# A three-helix minibinder on the N-terminal helix of a bacterial DNA ligase

## The surface covered by the binder

The binder covered a greasy helix near the start of a DNA ligase from Pseudomonadota, together with the loop that follows it and a rim of polar, largely arginine-rich strands and loops. Structures and binding effects alike were computed, not measured, and could be wrong.

Target, DNA ligase: MRHLPTVLLYLLLLPWSAAAAAPSPMLASQWRDGPDVSRYWVSEKLDGVRARWDGHALWTRAGNRIDAPDGFTRGWPRQPLDGELWAGRGRFEHASSTVRRYPPDAAAWRSLRLMVFDLPAHPGTFDQRLAALRVLFERTASPTLELIPQQRIADIRALRRQLEATVAAGGEGLMLHHQDNRYIAGRSAGLLKLKPWSDADARVVAHLPGKGRYAGMLGALLVERADGVRFRIGSGFKDVQRMAPPAIGSLVTYRYTGLTANGLPRFARFLRVREEAPAQTDKRLRRTPAPSPPGSGTRYR

Starting binder, 74 residues: DPEEEEFEENEQYMFEMLLNAVAGANEGQKDQLMDRIYGVIRWLHRMVRESSSPRYRRNFRQLIELLRLVLDEL

The two are predicted to dock like this:
């Protein structure tokens, strides 16, 4: 058991093709602090299989044909659609297994819907594409095709509450789509995904040297939290940041997902060097020290 | 438990290496990695169902969580 992660790593990183990518659907970027939330449409991030309807057939993100049962696409519009083949919250394995199976199992497909969130052939902004989708769905009668609800959210605090409510109900997260975003093939800064993760700050104590393709560059930061606990951050760096890493003594923000058995951040990744506020910021915010987060480790591993 | 500690260390190393591989990959390479990850997740779900060990079922679920986090970067 203890070596299984290493075995899986080797299997996943076996030599791979250097073939040019096929034209892709529009892909989301990670949410980053700073954007004006009020300029985005917000929907639930559905945990299924990304699919494109080209007007005739369904395709995976990678451009592989999806073989749906006879009648699944009956009554679907001729316009291309971007969506998620979805079996409900907490049912990703069912959706993935069902979509990948050949020949298709019609009984398994009865739980799936294409949950539509974009109109890739429309040249307008997302405001305009969403309006066109709403009109299209007024005229579409299919039990297998649904428009994902889109809503406005006023600010970051309301966005966090919506994320918490979605996750508490068993959802994966949120999608944010900028109102002025035009459709592009590939990664878009105007389409953002937001999942429940934790961000925290720590000070850089040391630079640990890179190995392999990172020889002569940063391998990882050794960092220390305000509670004195030390741990490594070995991912989240661009190559330029590995060549010119965050200075020792600087404050960095990292993202993590859960805690180890010893209370250390699991899956920590670098986000940015944090600019420290001038001294004036400490008087109004230092009435009482905040307690350490629950489950914070007392030692580094 | 030294075995569990080694598993967690190897899990962290696996995550770092996969995330670093994603950072260096083109879109075609990302699509190949994604397909491989879906295959491993399907196998891990089977291992959860078939295992009689509560510890091994937990470790398989931890690896599923890791791989789903890598999918988020793809």
């Amino acid at each position: 058991m203890r070596h299984l992660p290493t075995v899986l790593l080797y299997l996943l990183l076996l030599p791979w093709s250097a073939a040019a990518a096929a034209p892709s659907p529009m892909l989301a970027s990670q949410w980053r602090d700073g954007p004006d939330v009020s300029r985005y449409w917000v929907s639930e991030k559905l945990d299924g299989v990304r699919a494109r309807w080209d007007g005739h057939a369904l395709w995976t993100r990678a451009g592989n044909r999806i073989d749906a049962p006879d009648g699944f696409t009956r009554g679907w519009p001729r316009q291309p659609l971007d969506g998620e083949l979805w079996a409900g919250r907490g049912r990703f394995e069912h959706a993935s297994s069902t979509v990948r199976r050949y020949p298709p199992d019609a009984a398994a497909w009865r739980s799936l819907r294409l949950m539509v969130f974009d109109l890739p052939a429309h040249p307008g902004t997302f405001d305009q594409r969403l309006a066109a989708l709403r009109v299209l769905f007024e005229r579409t009668a299919s039990p297998t095709l649904e428009l994902i609800p889109q809503q406005r959210i006023a600010d970051i605090r309301a966005l966090r509450r919506q994320l918490e409510a979605t996750v508490a109900a068993g959802g994966e997260g949120l999608m944010l789509h900028h109102q002025d975003n035009r459709y592009i093939a590939g990664r878009s800064a105007g389409l953002l995904k937001l999942k429940p993760w934790s961000d925290a700050d720590a000070r850089v104590v040391a630079h640990l040297p890179g190995k392999g393709r990172y020889a002569g560059m940063l391998g990882a930061l050794l960092v220390e939290r305000a509670d004195g606990v030390r741990f490594r951050i070995g991912s989240g760096f661009k190559d330029v940041q590995r060549m010119a890493p965050p200075a020792i003594g600087s404050l960095v923000t990292y993202r993590y997902t859960g805690l180890t058995a010893n209370g250390l951040p699991r899956f920590a990744r670098f986000l940015r060097v944090r600019e420290e506020a001038p001294a004036q910021t400490d008087k109004r915010l230092r009435r009482t020290p905040a307690p350490s987060p629950p489950g914070s480790g007392t030692r580094y591993r | 438990d030294p075995e569990e500690e080694e598993f967690e260390e190897n899990e962290q190393y696996m995550f770092e290496m996969l995330l670093n591989a994603v950072a260096g990959a083109n879109e075609g390479q990302k699509d190949q990695l994604m397909d491989r990850i879906y295959g491993v997740i399907r196998w891990l779900h089977r291992m959860v169902r078939e295992s009689s060990s509560p510890r091994y079922r937990r470790n398989f679920r931890q690896l599923i969580e890791l791989l789903r986090l890598v999918l988020d970067e793809l």

The target's helix presented L4, P5, L8, L9 and L12, and its loop continued through W16 to A22. Around these lay target R61, R100, R232, R242, R266 and R269, with F267 as an aromatic patch among the charges. Binder helix 1 ran between the greasy helix and the R266–R269 strand. Helix 2 crossed the loop and reached towards F92 and R100, while helix 3 touched both ends of the site. Each candidate below was compared with the parent, the best design so far.

## Helix 1, between the greasy helix and the arginine strand

Variant E11M on binder helix 1 gave a predicted affinity that increased relative to the parent. E11 had formed a salt bridge with target R266 and touched F267; M11 kept F267 and added P5. Binder E8 took up a salt bridge with R266, while E65 lost its own. A nonpolar side chain probably suited the P5–F267 surface better than a charged one. E11M became part of the parent.

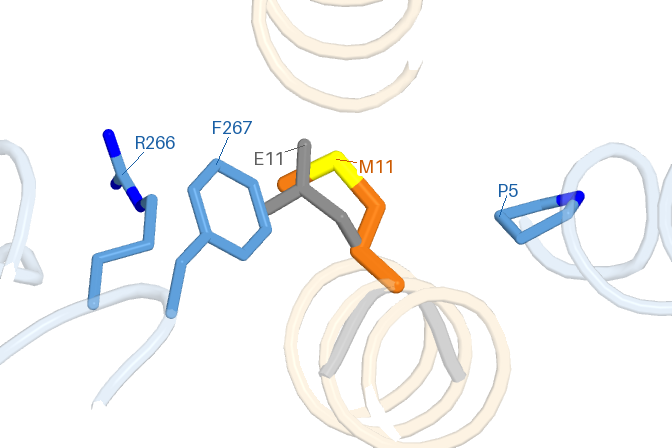
Close-up of E11M, with the old side chain in gray, the new one in orange and target residues P5, R266 and F267 in blue. Each close-up shows one of several predicted models, with close polar atoms joined by dashes; only those that persist from model to model count as bonds in the text.

N20V, further along helix 1: a worse binder, by prediction. In the parent, the N20 side chain hydrogen-bonded to target R242 and to the backbone of G234, and it touched Y214. V20 kept Y214 and gained contact with R213, but both hydrogen bonds were gone. Valine's side chain cannot form them, which probably explains the loss. The parent stayed as it was.

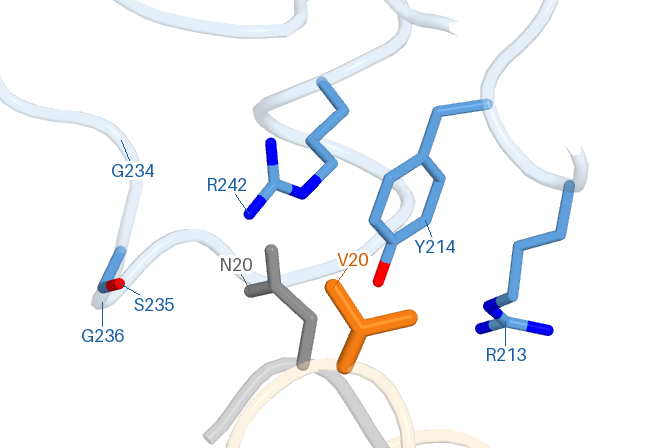
Close-up of N20V beside target residues R213, Y214, G234, S235, G236 and R242.

When F15T on helix 1 and L66F on helix 3 were introduced together, looser binding was predicted. F15 had packed against target F267 and R269; T15 retained only F267. L66 had also rested on F267, whereas F66 contacted R266 instead. Binder E8 lost its salt bridge with R266. The smaller, non-aromatic residue at position 15 may have contributed, but the pair cannot be separated. Neither mutation was kept.

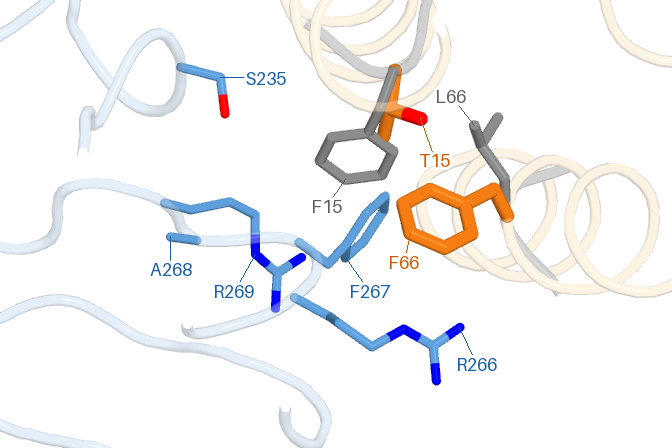
Close-up of F15T and L66F with target residues S235, R266, F267, A268 and R269.

Taken on its own, M14I appeared to disfavor binding in the prediction. M14 faced the greasy helix, touching target P5, L8 and L9; I14 kept P5 and L9 but lost L8. The shorter, branched side chain probably filled this surface less well. M11 also lost its contact with P5, and gains elsewhere, including N20 against S235, did not compensate. M14 remained in the parent.

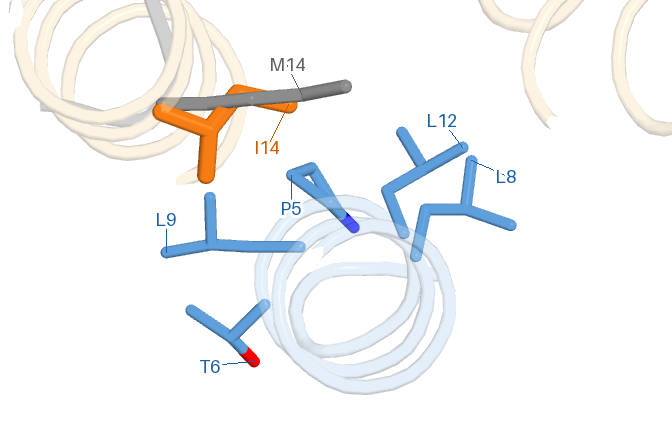
Close-up of M14I against target residues P5, T6, L8, L9 and L12.

## Helix 2, near R61

Variant M34R on binder helix 2 had a predicted affinity that decreased relative to the parent. M34 had packed against target R61. R34 still touched it, but now placed a positive charge near both R61 and R187. Repulsion between like charges is the likeliest reason. The hydrogen bond between binder E73 and target Q30 was also lost. The mutation was not carried forward.

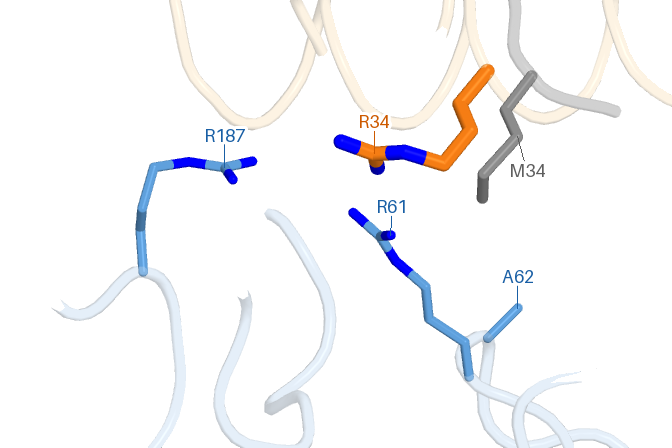
Close-up of M34R near target residues R61, A62 and R187.

## The two ends of the binder

E6I, near the start of helix 1: no change in predicted binding. E6 had both packed against target R2 and formed a salt bridge with it; I6 kept the packing alone. The lost charge pairing may have been offset by the nonpolar contact, or may have mattered little here. The parent kept E6.

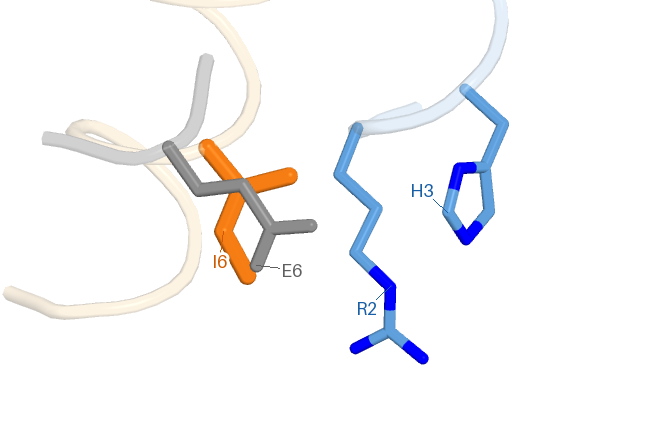
Close-up of E6I with target residues R2 and H3.

When D72E was introduced near the end of helix 3, steady binding was predicted. Both residues formed a salt bridge with target K195, sat near the like-charged E172 and hydrogen-bonded to K193 through the binder's own backbone. Aspartate and glutamate carry the same charge, which fits the unchanged result. D72 was retained.

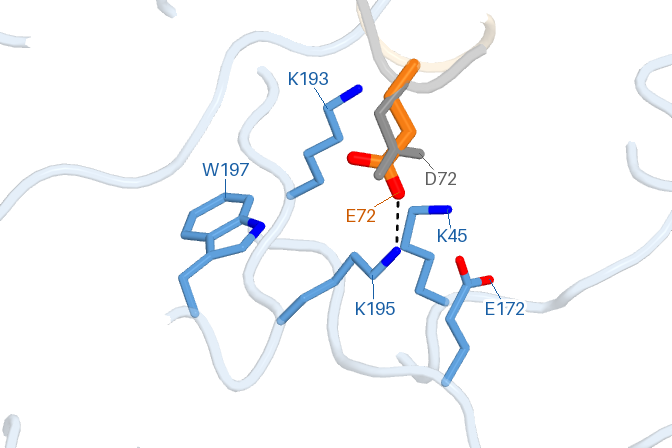
Close-up of D72E among target residues K45, E172, K193, K195 and W197.

Taken together, D35Y on helix 2 and E73D on helix 3 appeared to disfavor binding in the prediction. At position 35, both residues lay only at the edge of contact with target N64 and R100. D73 preserved the hydrogen bond to Q30 and even gained a salt bridge with R269, although binder F15 lost its contact with that arginine. Removing a negative charge near R100 may have hurt, but the contacts do not settle which mutation was responsible. The parent was unchanged.

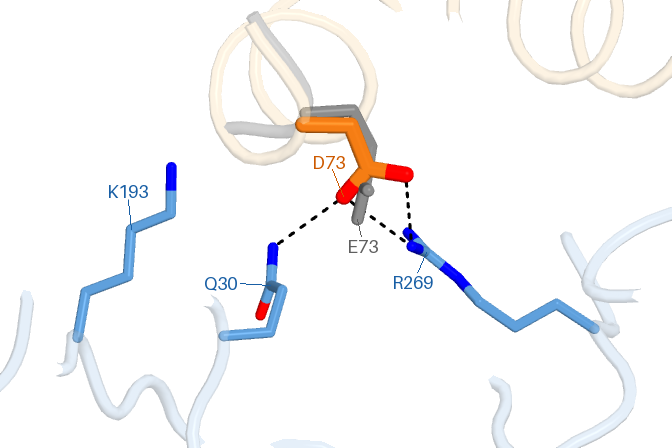
Close-up of E73D with target residues Q30, K193 and R269.

## The outer half of helix 2

Variant R42T on helix 2 had a predicted affinity matched to that of the parent. R42 had packed against target R100 despite carrying the same charge; T42 made only marginal contact with S96, S97 and R100. Relief from repulsion may have balanced the lost packing. R42 stayed in place.

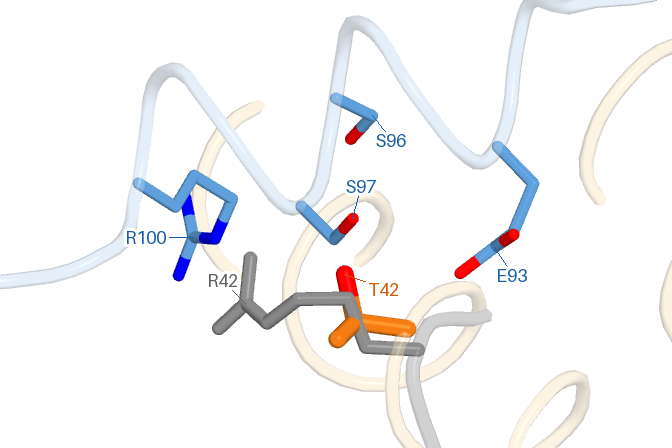
Close-up of R42T near target residues E93, S96, S97 and R100.

H45F, one turn further along: a better binder, by prediction. H45 had touched only target E93, whereas F45 kept that contact and added F92. The likely gain was a larger nonpolar, aromatic surface set against another aromatic residue. H45F joined E11M in the parent.

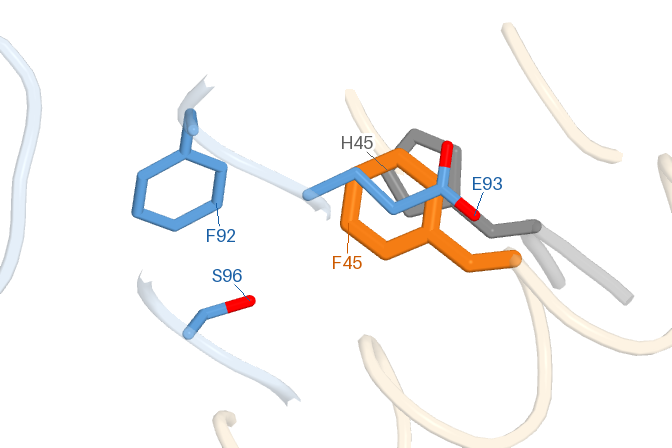
Close-up of H45F with target residues F92, E93 and S96.

## Helices 1 and 3 around the start of the target

When F15L on helix 1 and L63M on helix 3 were introduced together, much looser binding was predicted. L15 kept target F267 but lost R269, while M63 held the same L4 and P5 contacts as L63. Nearby, binder Q12 lost its side-chain hydrogen bond to the backbone of F267. The loss of the aromatic ring at position 15 is a plausible cause, though the pair leaves it unproven. Both mutations were dropped.

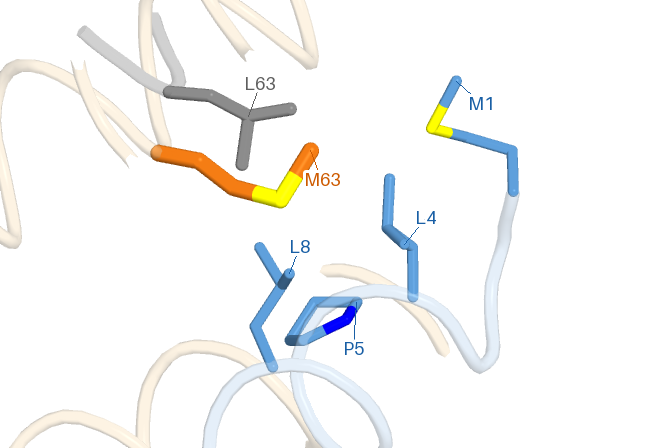
Close-up of L63M against target residues M1, L4, P5 and L8.

Taken together, E6D on helix 1 and L63K on helix 3 appeared to disfavor binding strongly in the prediction. D6 lost all steady contact with target R2, and K63 only grazed L4 and L8 where L63 had packed on L4 and P5. Binder F7 also lost its contacts with M1, R2 and P5. A charged lysine probably suited this greasy surface poorly, but the two effects were not isolated. The parent stood.

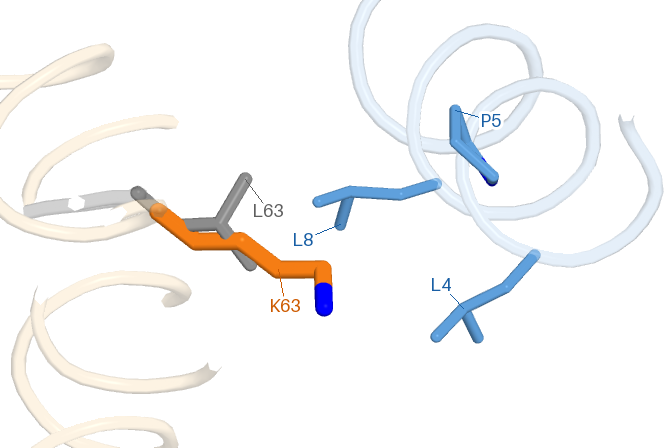
Close-up of L63K near target residues L4, P5 and L8.

Variant N10V on helix 1 had a predicted affinity that decreased relative to the parent. The N10 side chain had hydrogen-bonded to the backbone of target R2 and packed on P5; V10 kept only the packing. As at position 20, valine could not replace the hydrogen bond, a likely reason for the result. N10 was retained.

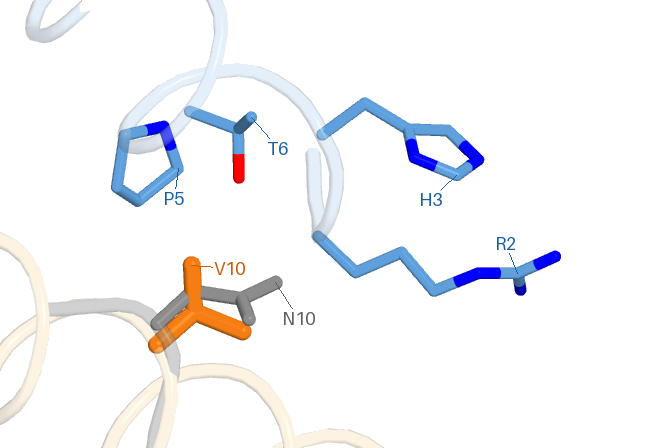
Close-up of N10V with target residues R2, H3, P5 and T6.

## The start of helix 2 and the end of helix 3

G28L with D72S: a worse binder, by prediction. G28, at the start of helix 2, had scarcely met target A21, and L28 packed against it. S72 kept its backbone hydrogen bond to K193 but lost the salt bridge with K195. Binder M11 lost F267, and E73 lost its hydrogen bond to Q30. These scattered losses may have outweighed the new leucine contact, but neither mutation can be blamed alone. The parent kept G28 and D72.

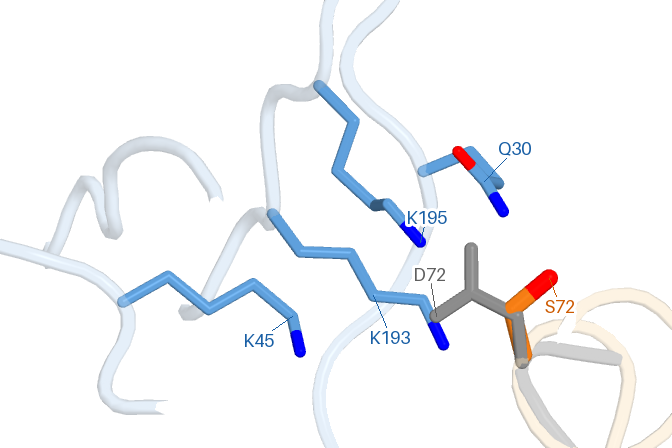
Close-up of D72S with target residues Q30, K45, K193 and K195.

When E5R was introduced near the start of helix 1, steady binding was predicted. Neither residue had a steady contact with the target, so even a reversal of charge probably had little to act on. E5 remained.

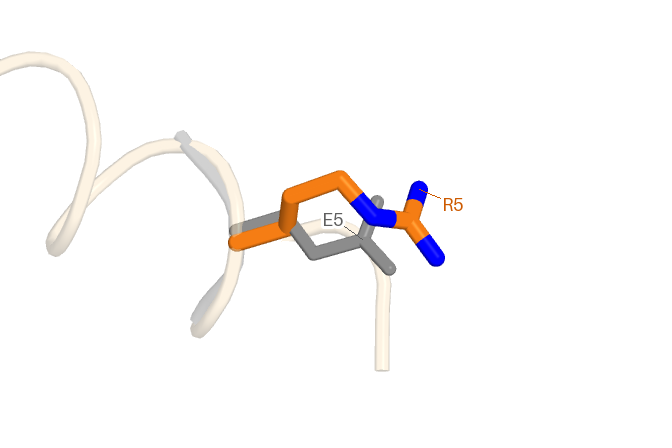
Close-up of E5R, with no target residue close enough to be drawn.

Taken together, G28S and D72E appeared to favor binding in the prediction. The S28 side chain hydrogen-bonded to the backbone of target A19 and packed on A21. E72 kept its backbone hydrogen bond to K193 but, unlike in the earlier D72E candidate, lost the salt bridge with K195. Since D72E alone had been neutral in an earlier parent, the small polar serine was the likelier source of the gain, though G28S was never tried alone. Both mutations entered the parent.

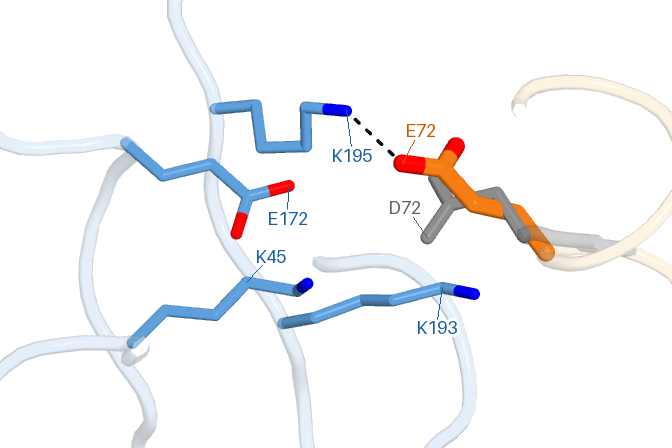
Close-up of D72E with target residues K45, E172, K193 and K195.

Variant E9Q on helix 1 had a predicted affinity matched to that of the parent. Neither residue made steady contact with the target, so removing the charge probably changed little at the interface. E9 was kept.

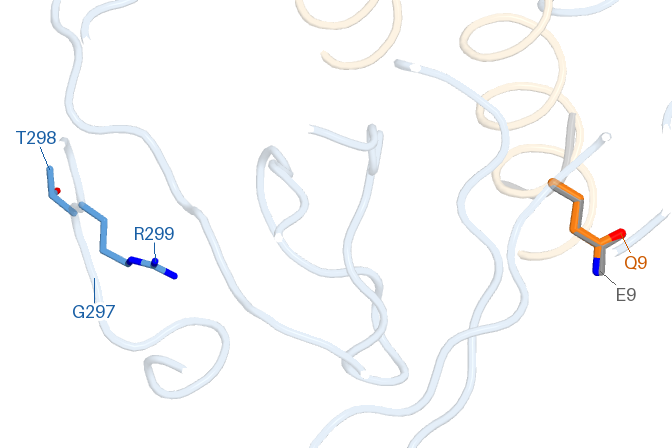
Close-up of E9Q with target residues G297, T298 and R299.

## The final design and what the surface favored

The best design carried E11M, G28S, H45F and D72E, and its predicted binding was far better than that of the starting binder.

Final binder: DPEEEEFEENMQYMFEMLLNAVAGANESQKDQLMDRIYGVIRWLFRMVRESSSPRYRRNFRQLIELLRLVLEEL

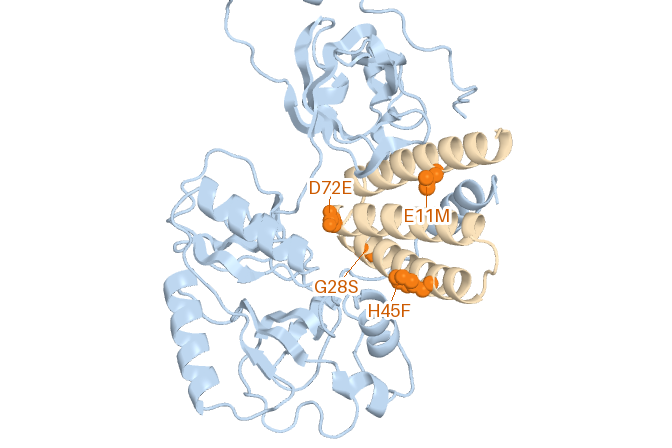
The whole final complex, with the target in pale blue, the binder in pale orange and the side chains that differ from the start as orange spheres.

The predictions favored a binder that met the target's greasy helix with nonpolar side chains of suitable shape. M14 served better than isoleucine against P5, L8 and L9, and M11 better than glutamate between P5 and F267. L63 lay on L4 and P5, where lysine was suspect, though it was tested only alongside E6D. F15 was best left aromatic beside F267 and R269: threonine and leucine both appeared in weaker candidates, each time with a second mutation.

Polar side chains earned their place where they reached specific partners. N10 and N20 were both favored over valine, which lost their hydrogen bonds. S28 probably helped through the backbone of A19, with the caution that D72E came with it.

On helix 2, the predictions favored phenylalanine at position 45, beside F92 and E93, and advised against adding positive charge at position 34, near R61 and R187. Yet charge was not decisive everywhere: R42 could become threonine near R100, and E6 could become isoleucine beside R2, without predicted cost. Position 72 accepted either acidic residue, while serine there remained unresolved. Positions 5 and 9, which lacked steady contacts, offered little leverage in the changes tried.